# Nanobody mutations at the interface with a Pseudomonas DUF1289 protein

Target, a DUF1289 domain-containing protein from Pseudomonas: MNRIKTPCIGLCSTVYGDAVCRGCKRYDDEIIAWNGYDEARKGAVMQRLDGWLAQAMRDRCEVVDVERLLAGAKVLGVHGGSRAFVHHCAYEVIRRGARVITALEDYGIRLLPAVASLPLDELRDLLDQAVFQMAVQASTA

Starting nanobody: QVQLQESGGGLVQPGGSLRLSCAASGTIYTLKYMGWYRQAPGKERELVASIFRSGHLKYAESVEGRFTISRDNVKNTLYLQMNSLKPEDTAMYYCRDLVFNSWGQGTQVTVSS

Computed backbone of the complex, before any changes:
């Protein structure tokens, strides 16, 4: 099994007292303890993050062609795409491709009506906000 | 969590006007991605209008030119100005926050002579 890489991209806001990183969406204590976690623990955190992404994506879009998605993800330089994590892959396609994609259907993604006319950079922002709010809500439960 | 409360509905004659309000409360960012929806008796809930972070607006074809969505981020309130009302606009109107995927309880609009 490949080792799970840290989701952190160096934009961690928890150093200033936030309970949830705005970038990677991990809890502050998870970020501090990450290098001490075994692979099962890292996997549990990543599964939770993907669960929030999957929910945010399912509420706003459908993956209608997994083969087009994986091929398009490769073209955009999205690494680690797989059939097991199609929602994460679709999110990364939108995030990386927001300024170059002219038709999401070429990437196997169909938007639901509520967001269908949204420019892709605004869709990316909306999705990021949705995942962050899920994490914040879970952190205060 | 965001709590949404609609108001401003009522009975109005054809050709009349109403202004709906949706007050948002709770732990929250400013209103960025919002929509108004409606559900007529026996019909599915349908999108009426959306307003996005950039100010980009979307309207259902049936209301374009007659309805205007707007927001006031100081008051955390979303508005729907409805002009030239028709009997087919009769419905329960709901506001929705697209980030939280939250709905209000609705306000009834009835257009009849």
């Amino acid at each position: 099994m490949n080792r799970i890489k840290t989701p952190c991209i160096g934009l961690c806001s928890t150093v200033y007292g936030d309970a949830v990183c705005r970038g990677c969406k991990r809890y502050d204590d998870e970020i501090i303890a990450w290098n001490g976690y075994d692979e099962a623990r890292k996997g549990a955190v990543m599964q939770r993050l993907d669960g929030w992404l999957a929910q945010a994506m399912r509420d706003r879009c459908e993956v209608v062609d997994v083969e087009r998605l994986l091929a398009g993800a490769k073209v955009l330089g999205v690494h680690g795409g797989s059939r097991a994590f199609v929602h994460h892959c679709a999110y990364e396609v939108i995030r990386r491709g927001a300024r170059v994609i002219t038709a999401l259907e070429d990437y196997g993604i169909r938007l639901l009506p509520a967001v269908a006319s949204l420019p892709l950079d605004e869709l990316r922002d909306l999705l990021d906000q949705a995942v962050f709010q899920m994490a914040v809500q879970a952190s205060t439960a | 969590q965001v709590q949404l409360q609609e108001s401003g509905g009522g009975l109005v004659q054809p050709g009349g006007s109403l202004r709906l309000s949706c007050a948002a409360s709770g732990t929250i960012y400013t209103l960025k991605y919002m929509g108004w929806y409606r559900q007529a008796p026996g019909k599915e809930r349908e999108l009426v209008a959306s307003i996005f972070r950039s100010g980009h607006l979307k309207y259902a074809e049936s209301v374009e030119g007659r309805f205007t969505i707007s927001r006031d981020n100081v008051k955390n309130t979303l508005y729907l100005q409805m002009n030239s009302l028709k009997p087919e606009d009769t419905a329960m109107y709901y506001c929705r926050d697209l980030v939280f995927n939250s709905w209000g309880q609705g306000t009834q609009v009835t257009v009849s002579s």

The target site combines a helical face bearing Glu122, Asp125, Leu126, Gln129 and Gln133, the loop around Ser117 and Leu118, and another helix bearing Asp59 and Arg60. The nanobody's CDR1 and CDR2 meet the region around Glu122, while CDR3 reaches Arg60 and the two glutamines.

All structures and binding effects here are computed, not measured. Both chains are numbered sequentially, without an antibody numbering scheme. Mutations are in the binder, and each variant is compared with the template, the best design so far.

## K32H

Our model estimates that K32H boosts binding. In CDR1, Lys32 only grazes the target's Gln129, whereas His32 packs against it and forms a hydrogen bond. A compact polar ring probably suits this neutral amide better than a long, charged chain. K32H enters the template.

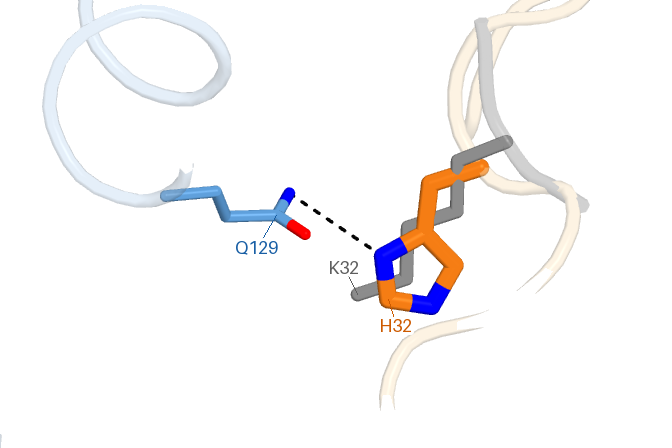
K32H beside Gln129, with the old side chain gray, the new one orange and target residues blue. Each close-up shows one of several predicted models, with close polar atoms joined by dashes; the description keeps to bonds found in a majority of the models.

## T27Q and Y29D

T27Q and Y29D together produce looser predicted binding. In CDR1, Gln27 brushes more of the target helix than Thr27 but remains peripheral. Asp29 forms a salt bridge with the target's Arg22, where Tyr29 had no steady contact. The binder's His32 stops packing on Gln129, which may offset that gain. Neither mutation is kept.

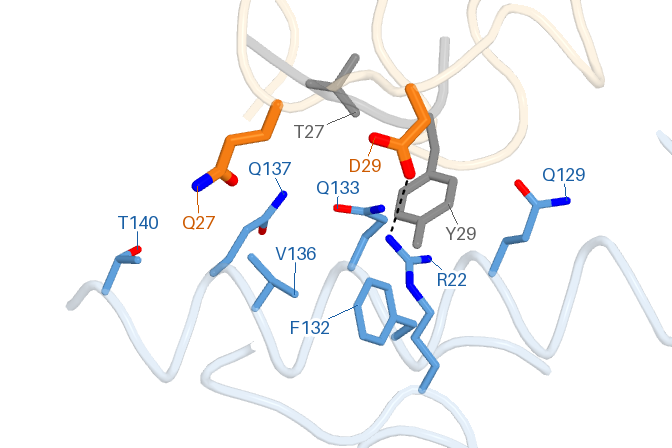
T27Q and Y29D with target residues including Arg22, Gln129 and Gln133.

## F100L

With F100L, computed binding comes out about equal to the template's. This CDR3 position packs against the target's Gln133 with either side chain, and neighboring Val99 gains contact with the target's Ala130. The aromatic ring appears dispensable, but the template is unchanged.

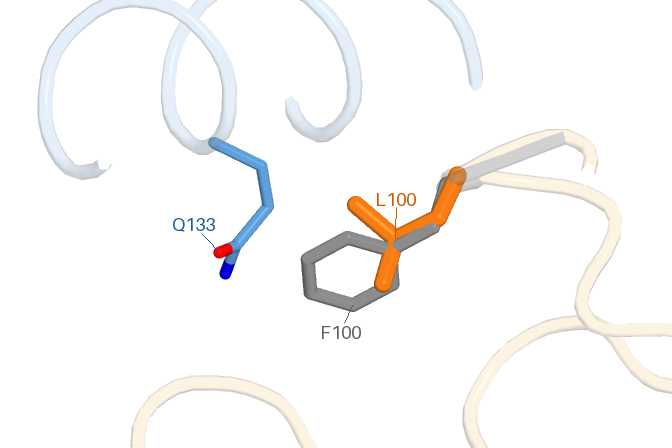
F100L beside target Gln133.

## Y29S and Y33F

The pairing of Y29S and Y33F is likely detrimental to binding. Position 29 has no steady contact before or after. Tyr33 packs against the target's Leu118, Glu122, Asp125 and Leu126 and hydrogen-bonds to both acidic residues. Phe33, lacking the hydroxyl, loses those bonds and the Leu118 contact. This plausibly outweighs new contacts from the binder's Thr30, Leu98 and Val99. Both mutations are dropped.

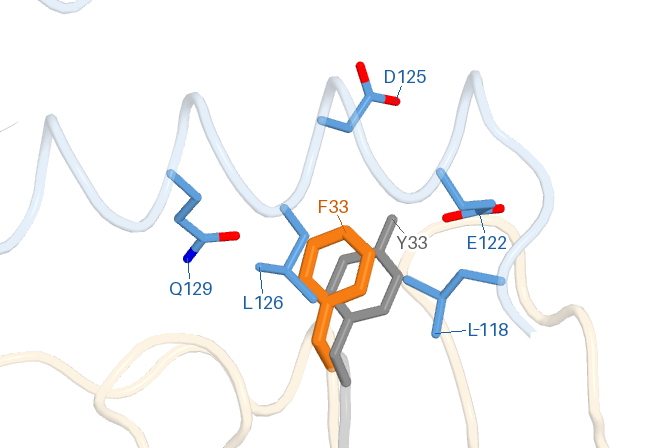
Y33F among target Leu118, Glu122, Asp125 and Leu126.

## K58F and F100T

K58F with F100T is estimated to strengthen binding. Both positions keep their target partners, Ser117 for Phe58 in CDR2 and Gln133 for Thr100. The binder's Ile28 gains a backbone hydrogen bond to Gln133, and Val99 packs on Ala130. The smaller threonine may let the loops settle closer, though neither mutation is tested alone. Both join the template.

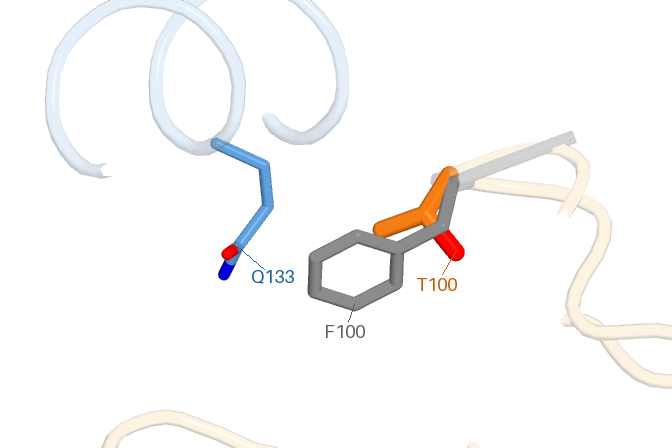
F100T beside target Gln133.

## R53I

R53I produces much looser predicted binding. Arg53 in CDR2 forms a salt bridge with the target's Asp125, while Ile53 only packs against Glu122. The binder's Tyr33 and Ser54 each lose a hydrogen bond to Glu122 as well. A hydrocarbon side chain cannot complement this acidic patch, which probably explains the loss. Arg53 stays.

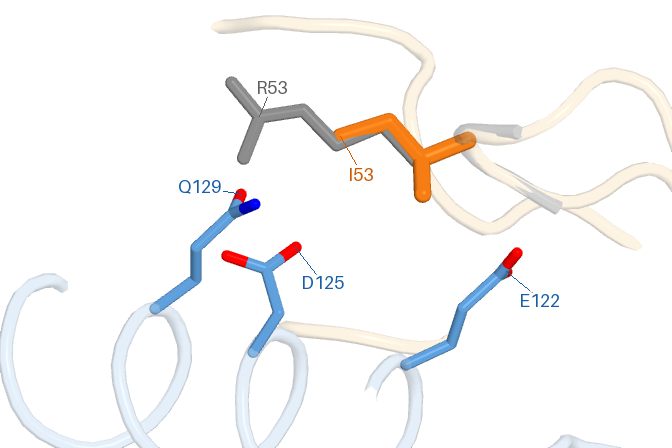
R53I near target Glu122, Asp125 and Gln129.

## L98Y and T100W

With L98Y and T100W, modelled binding comes out far weaker. Tyr98 preserves the CDR3 backbone hydrogen bond to the target's Arg60, and Trp100 extends the packing from Gln133 to Gln137. However, the binder's Ile28 loses its contacts with Gln133 and Val136. The two large rings may hold CDR1 away from the helix, and neither is retained.

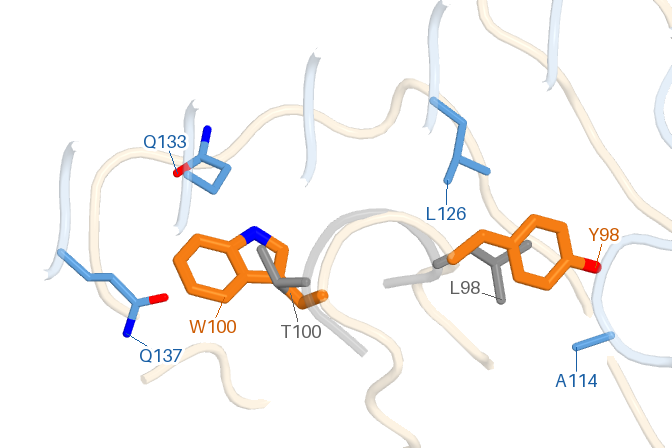
L98Y and T100W near target Ala114, Leu126, Gln133 and Gln137.

## Y33M and L98F

Y33M combined with L98F is likely very detrimental to binding. No reliable bound arrangement emerges, so the new contacts are unknown. Methionine cannot reproduce the tyrosine's hydrogen bonds to the target's Glu122 and Asp125, and phenylalanine adds bulk where CDR3 meets Arg60. Either could be responsible, and the template stands.

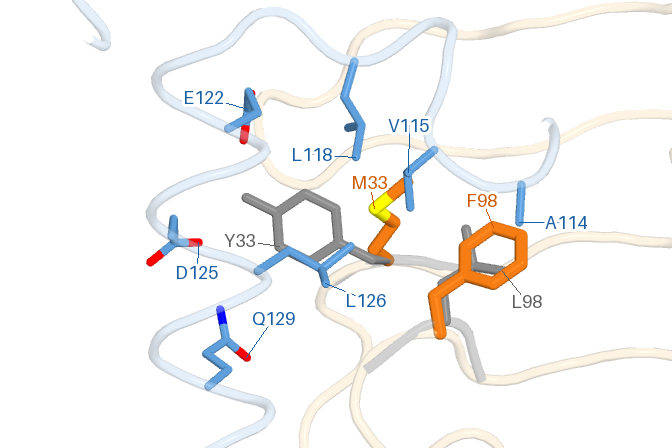
Y33M and L98F, overlaid on the earlier design's pose, near target Ala114, Glu122, Asp125 and Leu126.

## Y33A and L98A

Our model estimates that Y33A with L98A greatly diminishes binding, again without a dependable placement on the target. Alanine removes the ring and hydroxyl at position 33 and most of the side chain at 98. Since smaller residues also fare badly, crowding alone seems unlikely to explain the sensitivity of this pair. Both mutations are discarded.

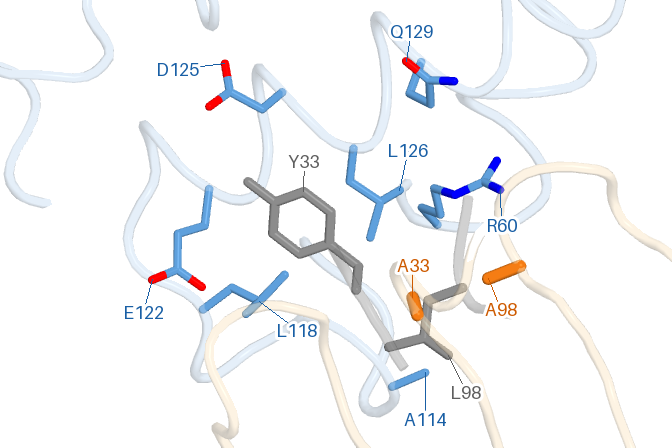
Y33A and L98A near target Arg60, Leu118, Glu122 and Leu126.

## L98I and N101D

L98I and N101D produce far looser predicted binding, with no trustworthy complex to inspect. Isoleucine moves the branch closer to a backbone that hydrogen-bonds to the target's Arg60. Asn101 only skims the target's Asp59 and Arg60, and an aspartate there might be repelled by Asp59. The cause is unresolved, and neither mutation is kept.

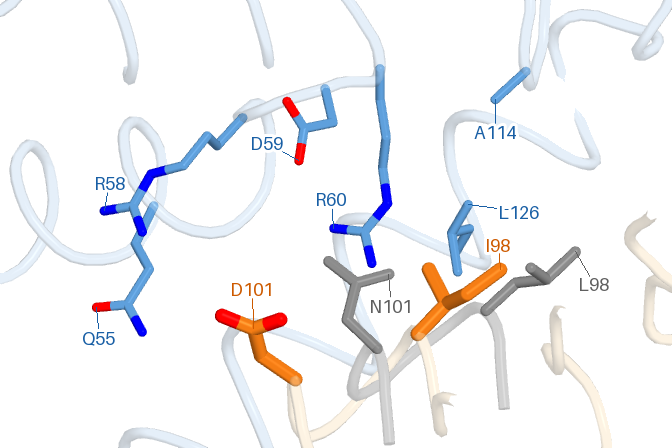
L98I and N101D near target Asp59, Arg60, Ala114 and Leu126.

## R53K and L98V

With R53K and L98V, computed binding comes out weaker. Lys53 retains the salt bridge to the target's Asp125 but not the arginine's packing. Val98 keeps the backbone bond to Arg60 and adds contact with Ala114 and Leu126. Meanwhile, the binder's Ile28, His32 and Tyr33 each lose a contact, suggesting that these conservative changes disturb how CDR1 sits. The template is unchanged.

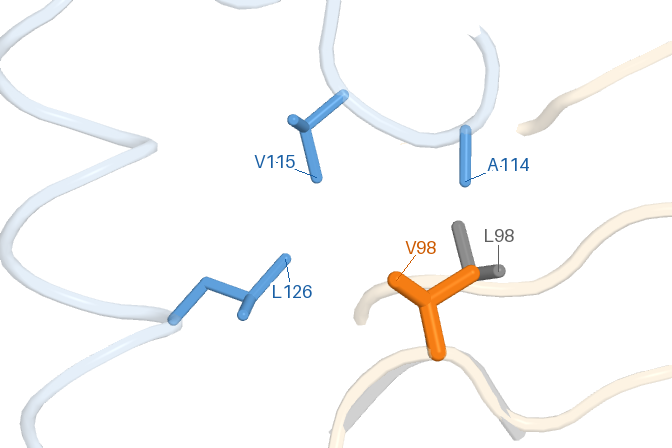
L98V near target Ala114, Val115 and Leu126.

## F52S and N101L

F52S with N101L is likely beneficial for binding. In CDR2, Phe52 lies against the target's Ser117, Leu118 and Pro119, whereas Ser52 hydrogen-bonds to Glu122. The binder's His56 now packs on Pro119, although Tyr33 gives up one bond to Glu122. Leu101 turns a glancing contact with Asp59 and Arg60 into packing, presumably against their aliphatic portions. Either mutation may drive the gain, and both enter the template.

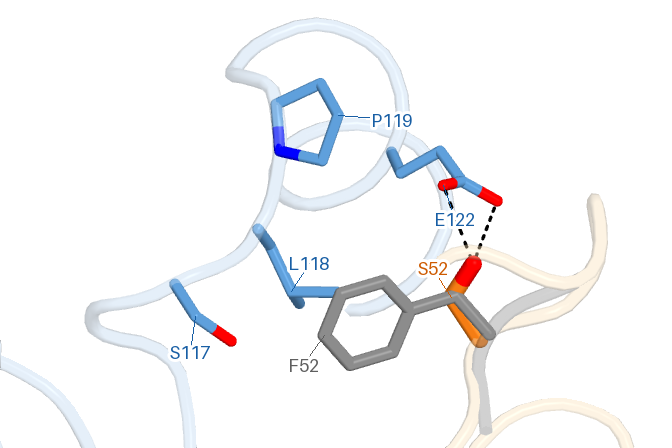
F52S beside target Ser117, Leu118, Pro119 and Glu122.

## S52Q and F58Y

S52Q with F58Y is estimated to reduce binding sharply. Tyr58 rests on the target's Ser117 as Phe58 does. Gln52 packs against Leu118 and Glu122 but lacks the serine's hydrogen bond. Although the binder's Tyr33 regains a bond to Glu122, Arg53 and Ser54 lose their backbone bonds to it, and His56 leaves Pro119. The longer side chain may displace CDR2. Neither mutation is adopted.

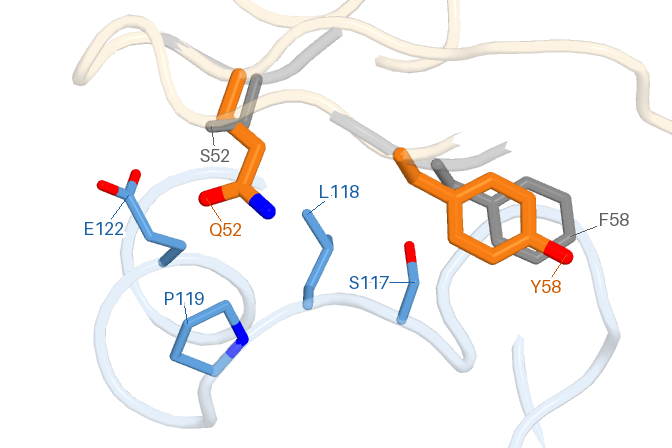
S52Q and F58Y beside target Ser117, Leu118, Pro119 and Glu122.

## H56M and L101R

H56M and L101R produce much looser predicted binding, and the model cannot place the nanobody with confidence. His56 hydrogen-bonds to the backbone of the target's Ser117 and packs on Pro119, a dual role that methionine is poorly equipped to fill. Arg101 could pair with the target's Asp59 but might be repelled by Arg60. The template keeps His56 and Leu101.

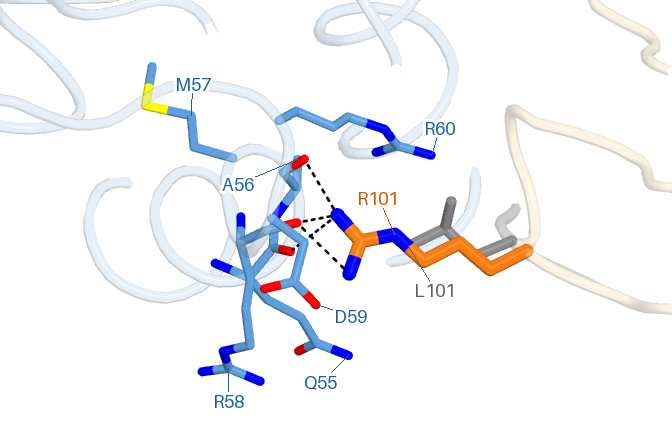
L101R near target Arg58, Asp59 and Arg60.

## Y29S

With Y29S alone, modelled binding comes out about level with the template's. Tyr29 makes only marginal contact with the target's Gln133, and Ser29 makes no steady contact. This points to Y33F as the likelier cause of the earlier loss with Y29S, although the template has since changed. Tyr29 remains.

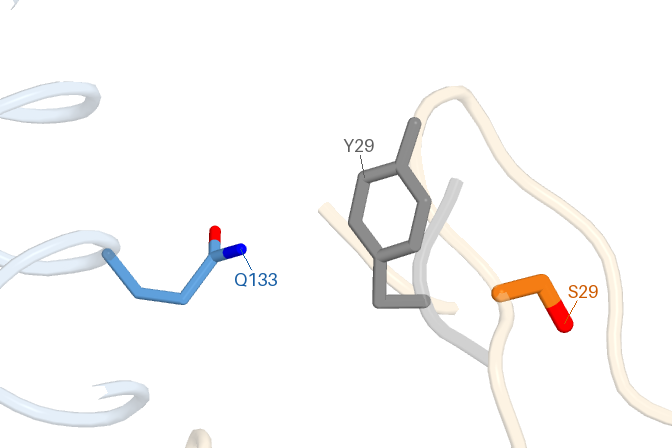
Y29S near target Gln133.

## Y33H and L98D

The combination of Y33H and L98D is likely detrimental to binding. His33 still packs on the target's Leu118 and Leu126 but loses contact with Glu122 and Asp125, perhaps because it is shorter. Asp98 maintains the backbone bond to Arg60 without forming a salt bridge. The binder's His56 and Val99 gain packing, but His32 and Arg53 each lose a hydrogen bond. Both mutations are dropped.

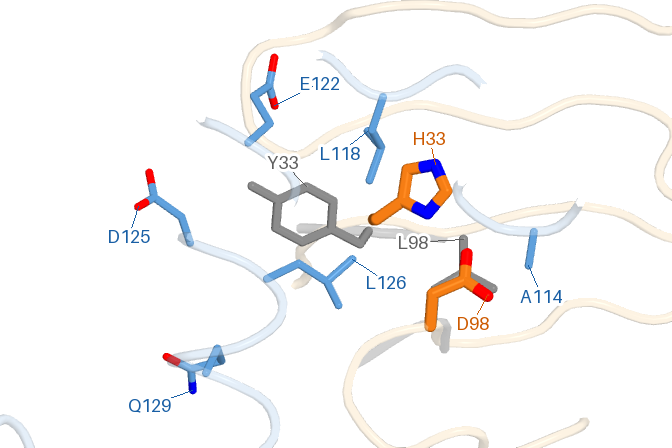
Y33H and L98D near target Ala114, Leu118, Glu122, Asp125 and Leu126.

## Y33F and L101N

Our model estimates that Y33F with L101N diminishes binding. Phe33 retains most of the tyrosine's packing but forms no hydrogen bonds to the target's Glu122 or Asp125. Asn101 trades packing on Asp59 and Arg60 for a hydrogen bond to Asp59. The result again suggests that the hydroxyl matters, though the reversion at 101 may contribute. The template stands.

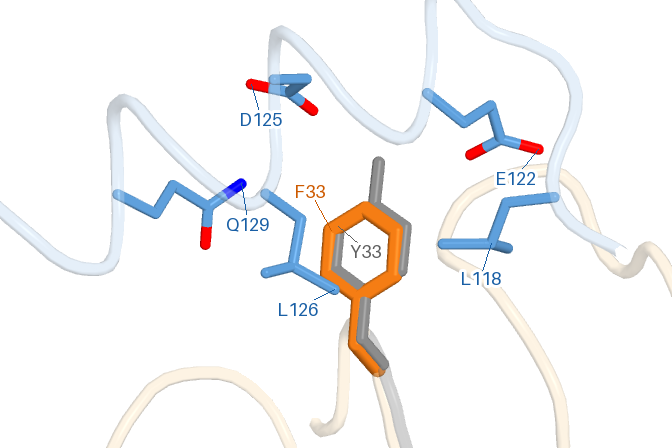
Y33F among target Leu118, Glu122, Asp125 and Leu126.

## I28D and S52H

I28D and S52H produce looser predicted binding. Ile28 has no steady contact in this template, while Asp28 makes a backbone hydrogen bond to the target's Gln133. His52 keeps a hydrogen bond to Glu122 and adds packing there and on Leu118. Yet, as with Gln52, the binder's Arg53 loses its backbone bond to Glu122 and His56 leaves Pro119, consistent with limited room at position 52. Neither mutation is kept.

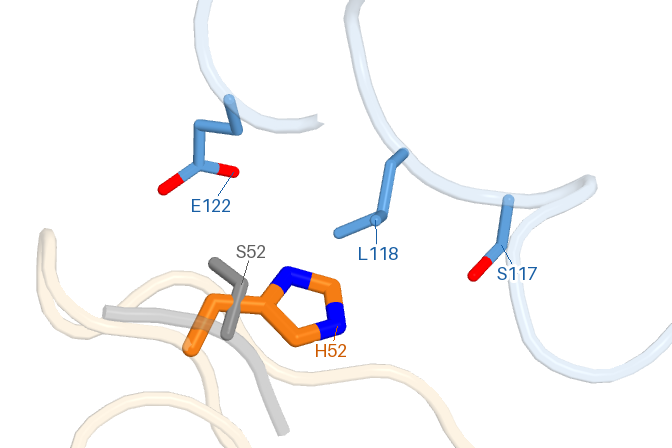
S52H beside target Ser117, Leu118 and Glu122.

## The final design

The best design carries K32H, F52S, K58F, F100T and N101L. It is predicted to bind far better than the starting nanobody, with a confidently modelled interface.

Final sequence: QVQLQESGGGLVQPGGSLRLSCAASGTIYTLHYMGWYRQAPGKERELVASISRSGHLFYAESVEGRFTISRDNVKNTLYLQMNSLKPEDTAMYYCRDLVTLSWGQGTQVTVSS

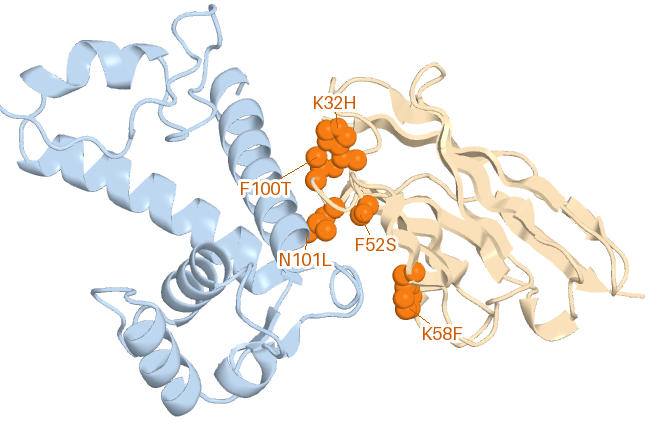
The final complex, with the target pale blue, the binder pale orange and the side chains that differ from the start as orange spheres.

## What the target wants from a binder

The predictions favor a binder anchored on the target's Glu122 and Asp125. Tyr33 supplies a ring for Leu118 and Leu126 and a hydroxyl for the acidic patch, Arg53 pairs with Asp125, and the small polar Ser52 and Ser54 hydrogen-bond to Glu122. Around this core, the models favor His32 against Gln129, with His56 and Phe58 along the loop from Ser117 to Pro119.

In CDR3, they favor Leu98 and Val99, whose backbones bond to Arg60, a modest side chain such as Thr100 against Gln133, and Leu101 across Asp59 and Arg60. Binder position 29 appears to contribute little.

The predictions argue most directly against a hydrophobic residue in place of Arg53. They also disfavor replacing Tyr33 or Leu98, enlarging Ser52 and placing a charge at 101, although these changes are seen only alongside other mutations. Throughout, a new contact is a poor guide to predicted binding when it comes at the expense of neighboring ones.